The target is an oxidoreductase FAD/NAD(P)-binding domain-containing protein from leotiomyceta.

Target sequence: MPIGEEIEIRGPTGDIVYNGNGMFVIEGKQMTFEKVNLVLGGSGITPGYALIARVLLSAGDKTELRVVDANKTEGDILLHESLDEFEKDHGEQLKVTHVLSHPSEKWKGKKGHVNADILKEALFAPGEDTVVFLCGPPTMIQKAVLPALRDWGFTEEKNVFGF

Starting nanobody, numbered sequentially: EVQLVESGGGLVQTGGSLRLSCTASGSLSSFIVMGWYRQVPGTQYELVAGITSTEGTGYEDSVKGRFTISRDNAKNTLYLQMNSLKPEDTGMYYCAGDSGRRLRLSWGQGTQVTVSS

Folding the sequences together gives this model.
């Protein structure tokens, strides 16, 4: 039945299992990342939130998280209060950057669409212990996010995965 | 793999109410987050309402004040109470959940909601 993502141009990342403390199994291969970037949009917030919560609520898990969450308006930021509570309680470990394409005039955060400058400001840079997980609208991922990450030094299927 | 089964959809007139149910084959408490999605054929899935394991909730703007998501861990069931239904609420409604162990949602098969004028 239907799923919340559609990644047709880049090969989909198959099974990704999180075993805690930065330890992932990705397509059967064990990988450990200390710095985890999430680029989320729309309904991608649900599985993104699940990973964030699993990291932050696990005693002893020191994995650092940086999140870019893209939406149209303030009202489209689902689970906004829950994410705010996590940042308040875990501000050393979690930072969330909301990007709105159609914000109100009161909005103080990032405006527009996700681009290279926003990603470089919000996320951990490429490194051996750094990963990016992507979940959101295919157009955003294919046309904006993947090209920017590639130019920045990330490599698909090595340290960038869709989910 | 936990399976999710929706029920409670149907045909209802504008202004009416429905309550959708979603029963899990495993423990509902294993999900860190659950939600209801809807789709009109030919469109993308829309996350309508979400609920966290600590009972934080979120709603899409068009349903705020009309829809209420809740869960009953003792009955292993997630609910969506839909009031003041409008024709634009018509669609296939899916229950989904994520435990945080696999970076993917578990989905149900869907239940049809049709709101007539």
């Amino acid at each position: 039945m239907p799923i919340g993502e559609e990644i047709e141009i880049r090969g989909p990342t198959g099974d990704i299992v999180y075993n805690g403390n930065g330890m992932f199994v990705i397509e059967g291969k064990q990988m450990t990342f200390e710095k985890v970037n999430l680029v989320l949009g729309g309904s991608g917030i649900t599985p993104g939130y699940a990973l964030i919560a699993r990291v932050l609520l696990s005693a002893g898990d020191k994995t650092e998280l940086r999140v870019v969450d893209a939406n149209k308006t303030e009202g489209d930021i689902l689970l906004h209060e829950s994410l705010d509570e996590f940042e308040k309680d875990h501000g050393e470990q979690l930072k969330v950057t909301h990007v709105l394409s159609h914000p109100s005039e009161k909005w103080k955060g990032k405006k527009g669409h996700v681009n290279a400058d926003i990603l470089k400001e919000a996320l951990f840079a490429p490194g051996e212990d750094t990963v990016v997980f992507l979940c959101g609208p295919p157009t955003m991922i294919q046309k904006a996010v993947l090209p920017a990450l590639r130019d920045w030094g990330f490599t698909e299927e090595k340290n960038v995965f869709g989910f | 793999e936990v399976q999710l089964v929706e029920s409670g959809g149907g045909l209802v007139q504008t202004g009416g109410s429905l309550r959708l149910s979603c029963t899990a084959s495993g423990s509902l408490s294993s999900f860190i987050v659950m939600g209801w999605y809807r789709q009109v054929p030919g469109t993308q899935y829309e996350l309508v309402a979400g609920i966290t394991s600590t009972e934080g909730t979120g709603y899409e703007d068009s349903v705020k004040g009309r829809f209420t998501i809740s869960r009953d861990n003792a009955k292993n069931t997630l609910y969506l109470q839909m009031n003041s239904l409008k024709p634009e609420d018509t669609g296939m409604y899916y229950c989904a959940g994520d435990s945080g162990r696999r970076l993917r949602l578990s989905w149900g098969q869907g239940t049809q909601v049709t709101v007539s004028s």

All structures and binding effects here are computed, not observed.

Problem: The binder's CDR3 residue Leu103 shares a backbone hydrogen bond with target Ile16 and nestles among Ile16, Leu51, Phe133 and Phe163, while binder Leu105 rests on target Thr46 and Pro47. How would binding shift with L103W+L105F?

Solution: It would probably weaken sharply, so the starting design remains the baseline. No reliable pose emerges. Two aromatic rings may be too bulky for sites that fit leucine.

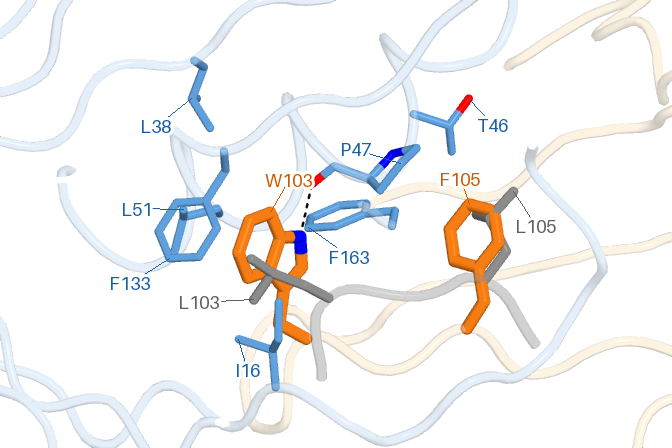
L103W+L105F near target Ile16, Thr46, Pro47 and Phe163, with old side chains gray, new ones orange and target residues blue. Only one of the repeated predictions is pictured each time, with dashes for its possible hydrogen bonds; some don't hold up in repeat predictions, and the text doesn't count them.

Problem: Binder Gly50 and Thr57, in CDR2, graze target Leu79, and Leu103 occupies the hydrophobic pocket. What does G50W+T57S+L103M do to predicted affinity?

Solution: It raises it, making this the baseline. Trp50 covers target Leu78 and Leu79, Ser57 makes no lasting contact, and Met103 adds target Phe24 to the pocket contacts, though without the backbone bond. Extra hydrophobic burial plausibly helps, but the edits cannot be credited separately.

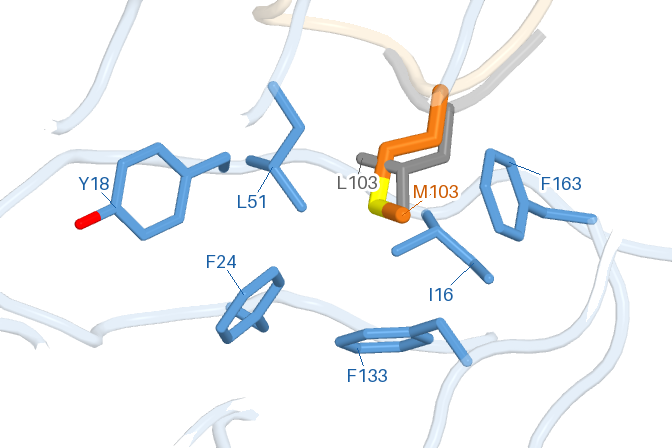
L103M among target Ile16, Phe24, Leu51, Phe133 and Phe163.

Problem: In CDR3, Gly100 skims target Tyr18, Ala50, Leu51 and Arg54, Arg104 forms a salt bridge with target Asp15, and Leu105 now only brushes target Thr46. Predict the consequence of G100S+R104F+L105V.

Solution: Probably much weaker engagement, so the baseline stays. The model finds no dependable pose. Phenylalanine cannot form the salt bridge, which is one possible cause.

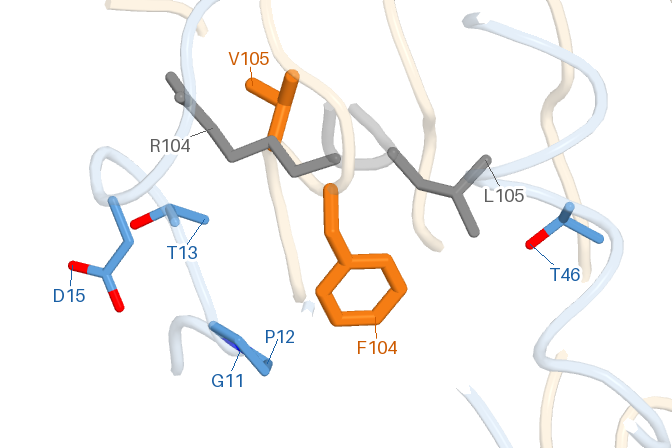
R104F+L105V near target Asp15 and Thr46.

Problem: Binder Ile32, in CDR1, lies against target Tyr49, Ala53 and Arg54, Trp50 covers target Leu78 and Leu79, and Arg104 pairs with target Asp15. Claim: I32V+W50F+R104K binds better than the baseline. Agree or disagree?

Solution: Disagree; it is predicted to bind far worse. Lys104 keeps the salt bridge and Phe50 adds target Thr46, but Val32 touches only target Ala50 and Ala53. Binder Tyr37 also loses its hydrogen bond to Thr46. A looser grip on this target helix may be responsible.

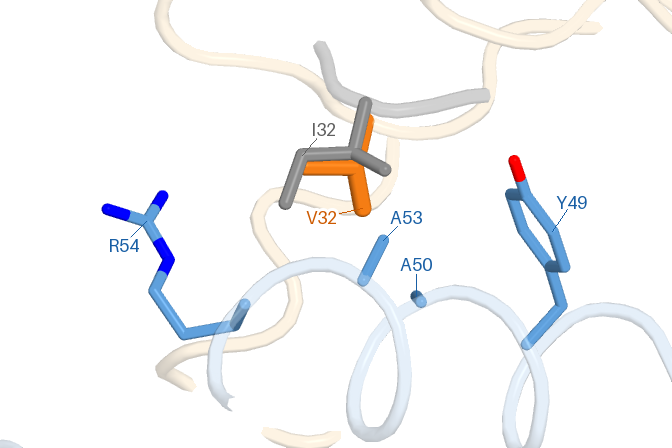
I32V beside target Tyr49, Ala50, Ala53 and Arg54.

Problem: Binder Ile32 sits on that helix, and Gly100 lightly touches it near target Ala50 and Arg54. Is I32F+G100V expected to be a stronger binder?

Solution: No, a much weaker one, with no trustworthy pose. Both edits add bulk facing the same helix and could crowd it.

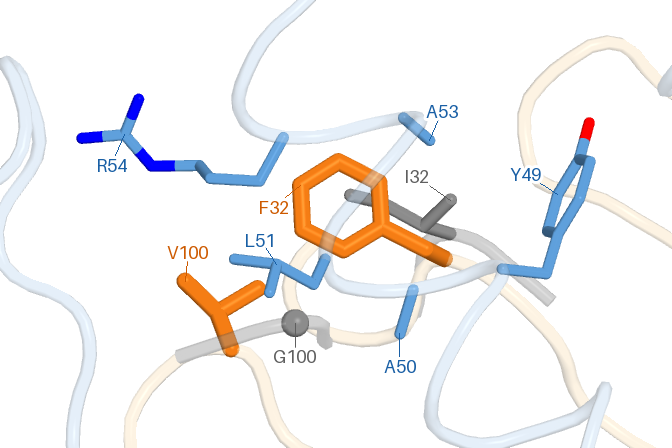
I32F+G100V near target Tyr49, Ala50, Ala53 and Arg54.

Problem: Binder Ile32 contacts the helix, Ser99 grazes target Arg54, and Met103 fills the pocket. I'm considering ordering I32W+S99E+M103W. Is it predicted to bind better or worse than the baseline?

Solution: Far worse, and it cannot be placed with confidence. Both variants with Trp103 behave this way, suggesting that the pocket is too small for it, although neither isolates that edit.

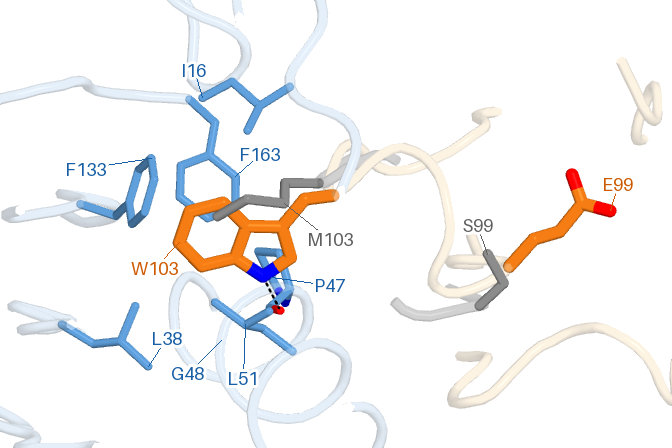
M103W+S99E, with target Ile16, Leu51, Phe133 and Phe163.

Problem: Binder Met103 touches target Ile16, Phe24, Leu51, Phe133 and Phe163. How would binding shift with M103T alone?

Solution: It would likely weaken greatly. Thr103 hydrogen bonds to the Ile16 backbone but reaches only Ile16 and Phe163, and the binder's Arg104 salt bridge disappears. New polar bonds apparently cannot make up for a poorly filled hydrophobic pocket.

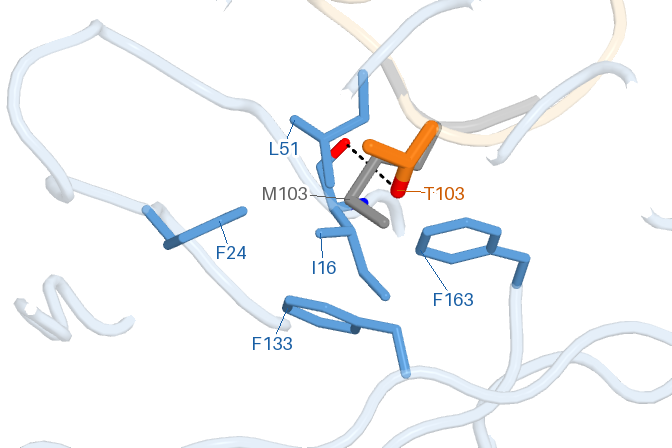
M103T among target Ile16, Phe24, Leu51, Phe133 and Phe163.

Problem: Binder Met103 reaches deep into the pocket, and Arg104 pairs with target Asp15. What does M103V+R104H do to computed affinity?

Solution: It lowers it substantially. Val103 makes the backbone bond but, like threonine, touches only target Ile16 and Phe163, so length seems to matter as well as hydrophobicity. His104 meets Asp15 without a salt bridge.

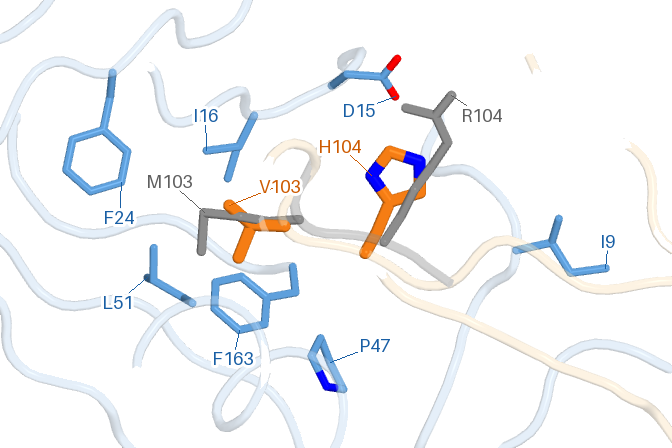
M103V+R104H near target Asp15, Ile16 and Phe163.

Problem: Binder Thr52, in CDR2, leans on target Tyr49, and Arg104 bridges to target Asp15. Predict the consequence of T52N+R104Y.

Solution: Probably far weaker engagement, with no credible pose. Losing threonine's methyl group or arginine's charge could each contribute.

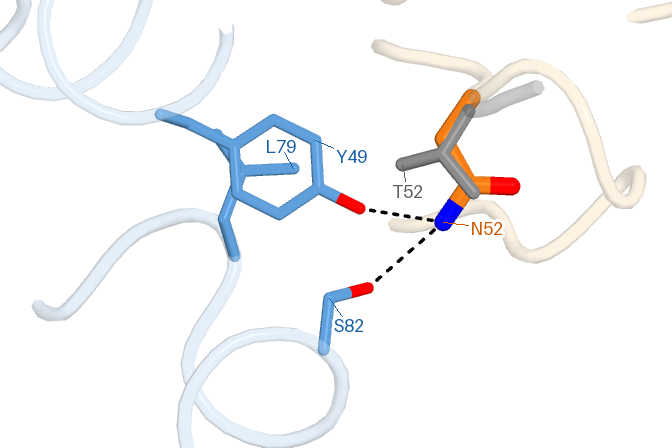
T52N near target Tyr49, Leu79 and Ser82.

Problem: Binder Arg101 shares a backbone bond with target Tyr18 and lies against the like-charged target Arg54, while Arg104 pairs with target Asp15. Claim: R101K+R104E improves on the baseline. Agree or disagree?

Solution: Disagree; predicted binding is worse. Lys101 reproduces arginine's contacts, whereas Glu104 has no stable partner. Putting a negative charge near Asp15 is the likelier cause.

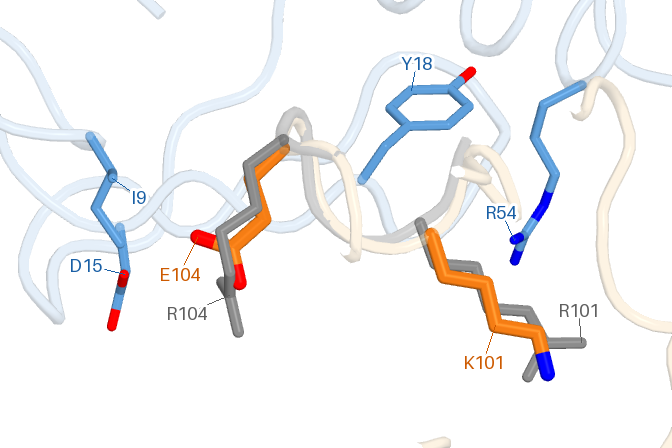
R101K+R104E near target Asp15, Tyr18 and Arg54.

Problem: Binder Trp50 lies over target Leu78 and Leu79. Is W50L expected to be a stronger binder?

Solution: Yes, and it becomes the baseline. Leu50 keeps both leucines and adds target Thr46. Binder Val33, Leu47 and Thr52 gain contacts with target Ala50, Ser43 and Leu79, respectively. The smaller side chain probably lets the surrounding surface settle closer.

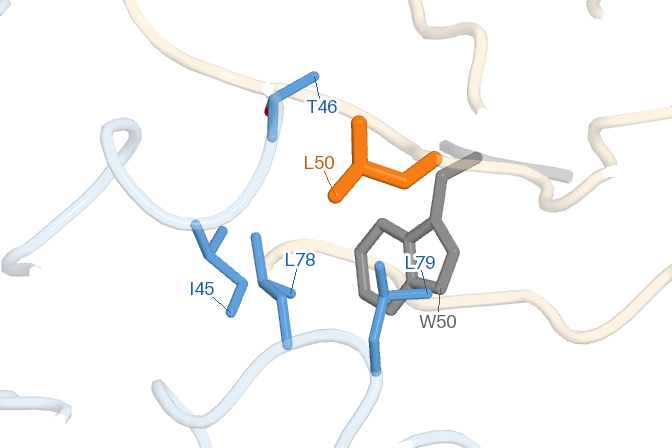
W50L beside target Thr46, Leu78 and Leu79.

Problem: Binder Gly56, in CDR2, skims target Leu79 and Ser82, and Arg104 now only grazes target Asp15. If I order G56L+R104S, should I expect better or worse binding?

Solution: Much worse, as modelled, and no convincing pose appears. Leucine may crowd the loop, or the positive charge may matter even without close contact.

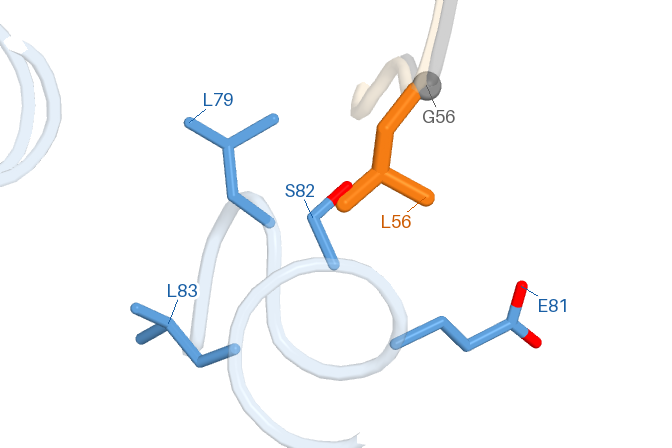
G56L near target Leu79 and Ser82, with the variant laid onto the earlier design's pose.

Problem: In CDR2, Leu50 contacts target Thr46, Leu78 and Leu79, Gly58 brushes the two leucines, and Tyr59 brushes target Gly75 and Leu78. How would binding shift with L50I+G58F+Y59F?

Solution: It would probably fall steeply. Phe58 reaches Leu78, but Ile50 keeps only Leu79 and Phe59 has no lasting contact. Binder Tyr37 and Leu105 also lose their hold on Thr46. Isoleucine's branching or the added ring may disturb the fit.

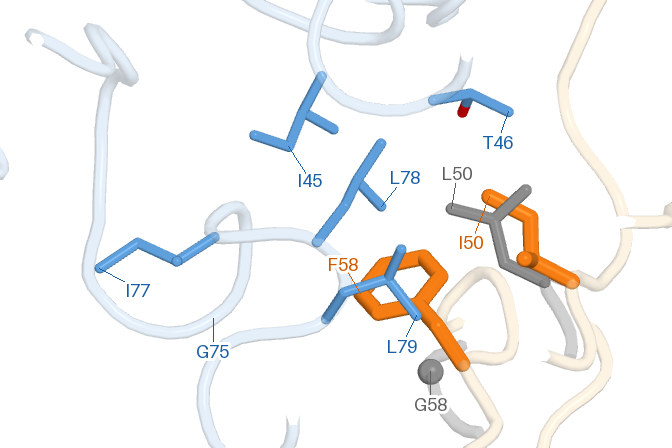
L50I+G58F near target Thr46, Leu78 and Leu79.

Problem: Binder Tyr59 makes only glancing contact with target Gly75 and Leu78, as does Gly100 with target Tyr18, Ala50, Leu51 and Arg54. What does Y59M+G100S do to predicted affinity?

Solution: It raises it, and both edits enter the baseline. Met59 remains peripheral. Ser100 takes over a backbone hydrogen bond to Arg54 from binder Ser99, binder Asp98 gains a salt bridge with Arg54, and Leu105 regains target Pro47. Better pairing around Arg54 may explain the gain, though neither edit is tested alone.

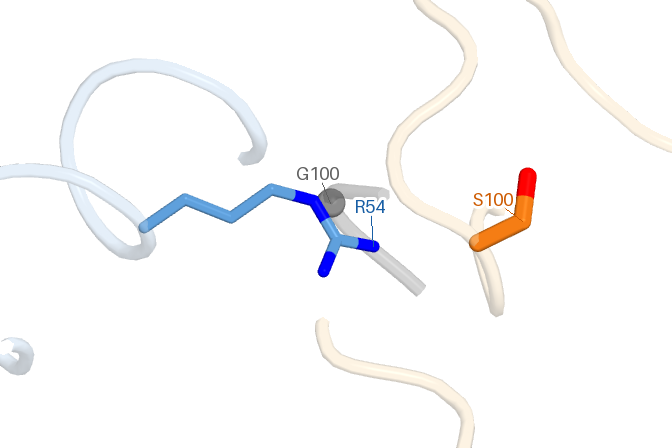
G100S beside target Arg54, with the old binder laid onto the new pose.

Problem: Binder Ser99 only grazes target Arg54. Predict the consequence of S99T.

Solution: Probably weaker engagement, so the baseline holds. Thr99 makes no steady contact, and Arg54 loses both its salt bridge with binder Asp98 and its hydrogen bond with binder Ser100. The extra methyl group seems to act indirectly, by altering the loop's shape.

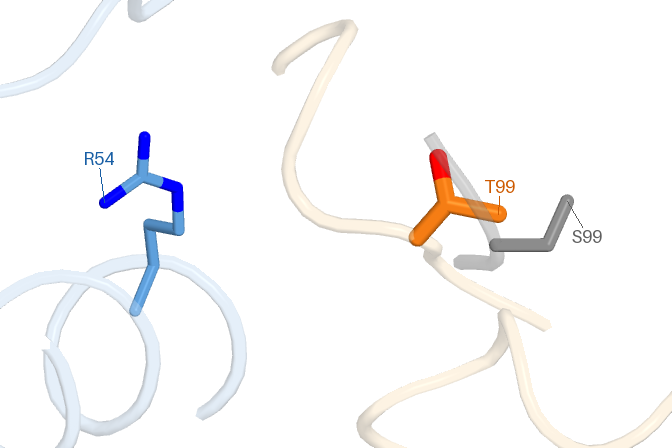
S99T near target Arg54.

Problem: Binder Ile32 touches target Ala50, Ala53 and Arg54, Arg101 lies against target Tyr18 with a backbone bond, and Met103 fills the pocket, now with a backbone bond to target Ile16. Claim: I32V+R101E+M103T beats the baseline. Agree or disagree?

Solution: Disagree; it is computed to bind far worse. Val32 misses Arg54, Glu101 loses the Tyr18 bond, and Thr103 hydrogen bonds to Ile16 but packs only against target Phe163. The underfilled pocket is a likely contributor.

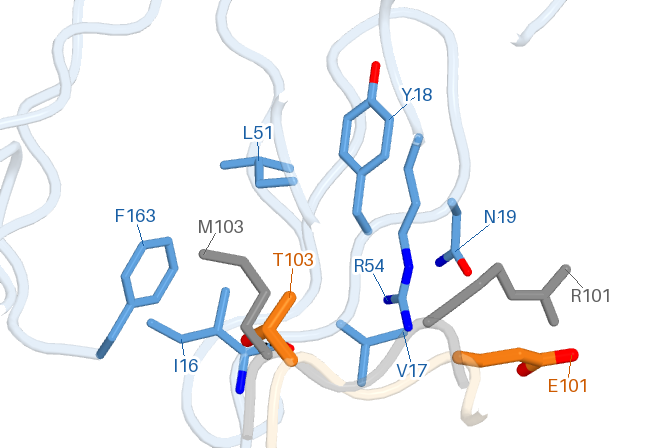
M103T+R101E near target Ile16, Tyr18, Arg54 and Phe163.

Problem: Binder Arg101 and Met103 hold target Tyr18 and the pocket, respectively. With Ile32 left alone, is R101E+M103T expected to bind more strongly than the baseline?

Solution: No, far more weakly. The pose shifts, and although the backbone bonds to target Tyr18 and Ile16 both survive, Thr103 again packs only against target Phe163. Those bonds appear insufficient without side-chain burial.

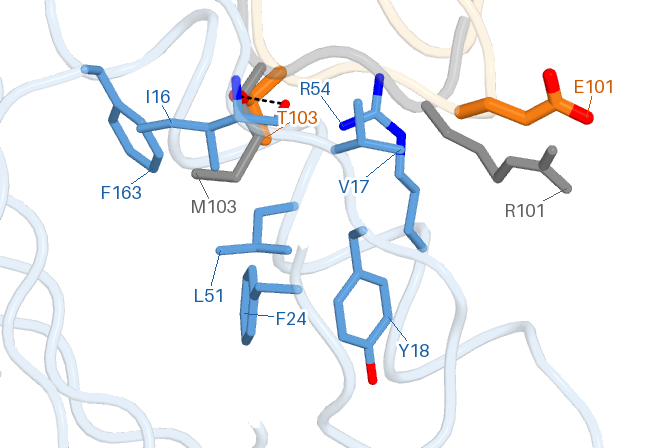
M103T+R101E with target Ile16, Tyr18, Phe24 and Phe163.

Problem: Binder Ser53, in CDR2, has no steady contact, Ser100 bonds through its backbone to target Arg54, and Met103 fills the pocket. Would an order of S53F+S100G+M103T be predicted to give a better or worse binder?

Solution: Much worse, leaving the baseline unchanged. In a shifted pose, Phe53 reaches target Leu57, but Gly100 loses the Arg54 bond. Thr103 hydrogen bonds to target Gly14 and Ile16 while touching only Ile16 and Phe163 in the pocket, which again probably costs more than it gains.

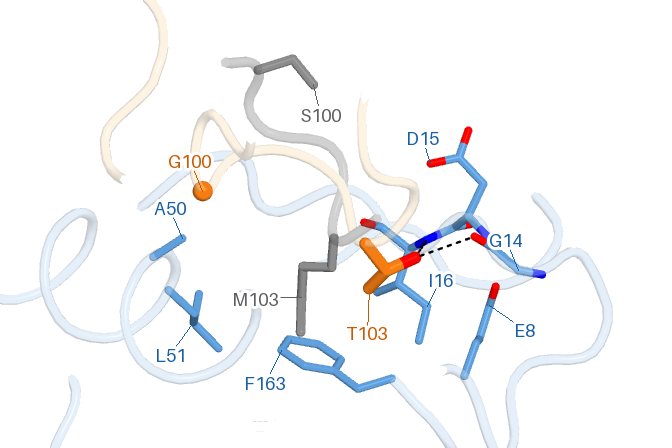
M103T+S100G near target Gly14, Ile16, Ala50 and Phe163.

The best design comes from the Y59M+G100S step. It carries G50L+T57S+Y59M+G100S+L103M and is predicted to bind far better than the start, with a confidently modelled interface.

Final sequence: EVQLVESGGGLVQTGGSLRLSCTASGSLSSFIVMGWYRQVPGTQYELVALITSTEGSGMEDSVKGRFTISRDNAKNTLYLQMNSLKPEDTGMYYCAGDSSRRMRLSWGQGTQVTVSS

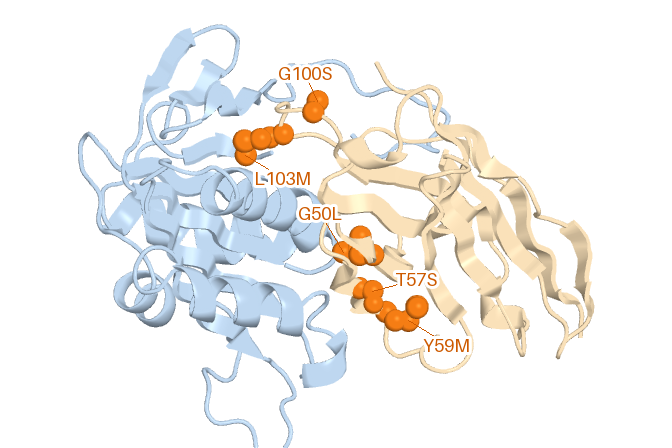
The final complex, with the target pale blue, the binder pale orange and side chains that differ from the start as orange spheres.

The predictions favor a long, flexible hydrophobic side chain at binder position 103, where methionine fills the pocket of target Ile16, Phe24, Leu51, Phe133 and Phe163. At binder position 50 they favor leucine over tryptophan, spanning target Thr46, Leu78 and Leu79. Binder Ile32, Val33, Thr52 and Leu105 cover the target helix, and Tyr37 hydrogen bonds to its Thr46.

Around this core, the favored design pairs binder Asp98 and the Ser100 backbone with target Arg54, keeps Ser99, and bonds the backbones of 101 and 103 to target Tyr18 and Ile16. Binder Arg104 facing target Asp15 looks worth keeping, though it is never changed alone.

The clearest edits to avoid are threonine at 103 and at 99, each predicted to weaken binding by itself. Valine or tryptophan at 103, aromatics or valine at 32, and neutral or acidic residues at 104 also look unfavorable, but that evidence comes only from combined edits.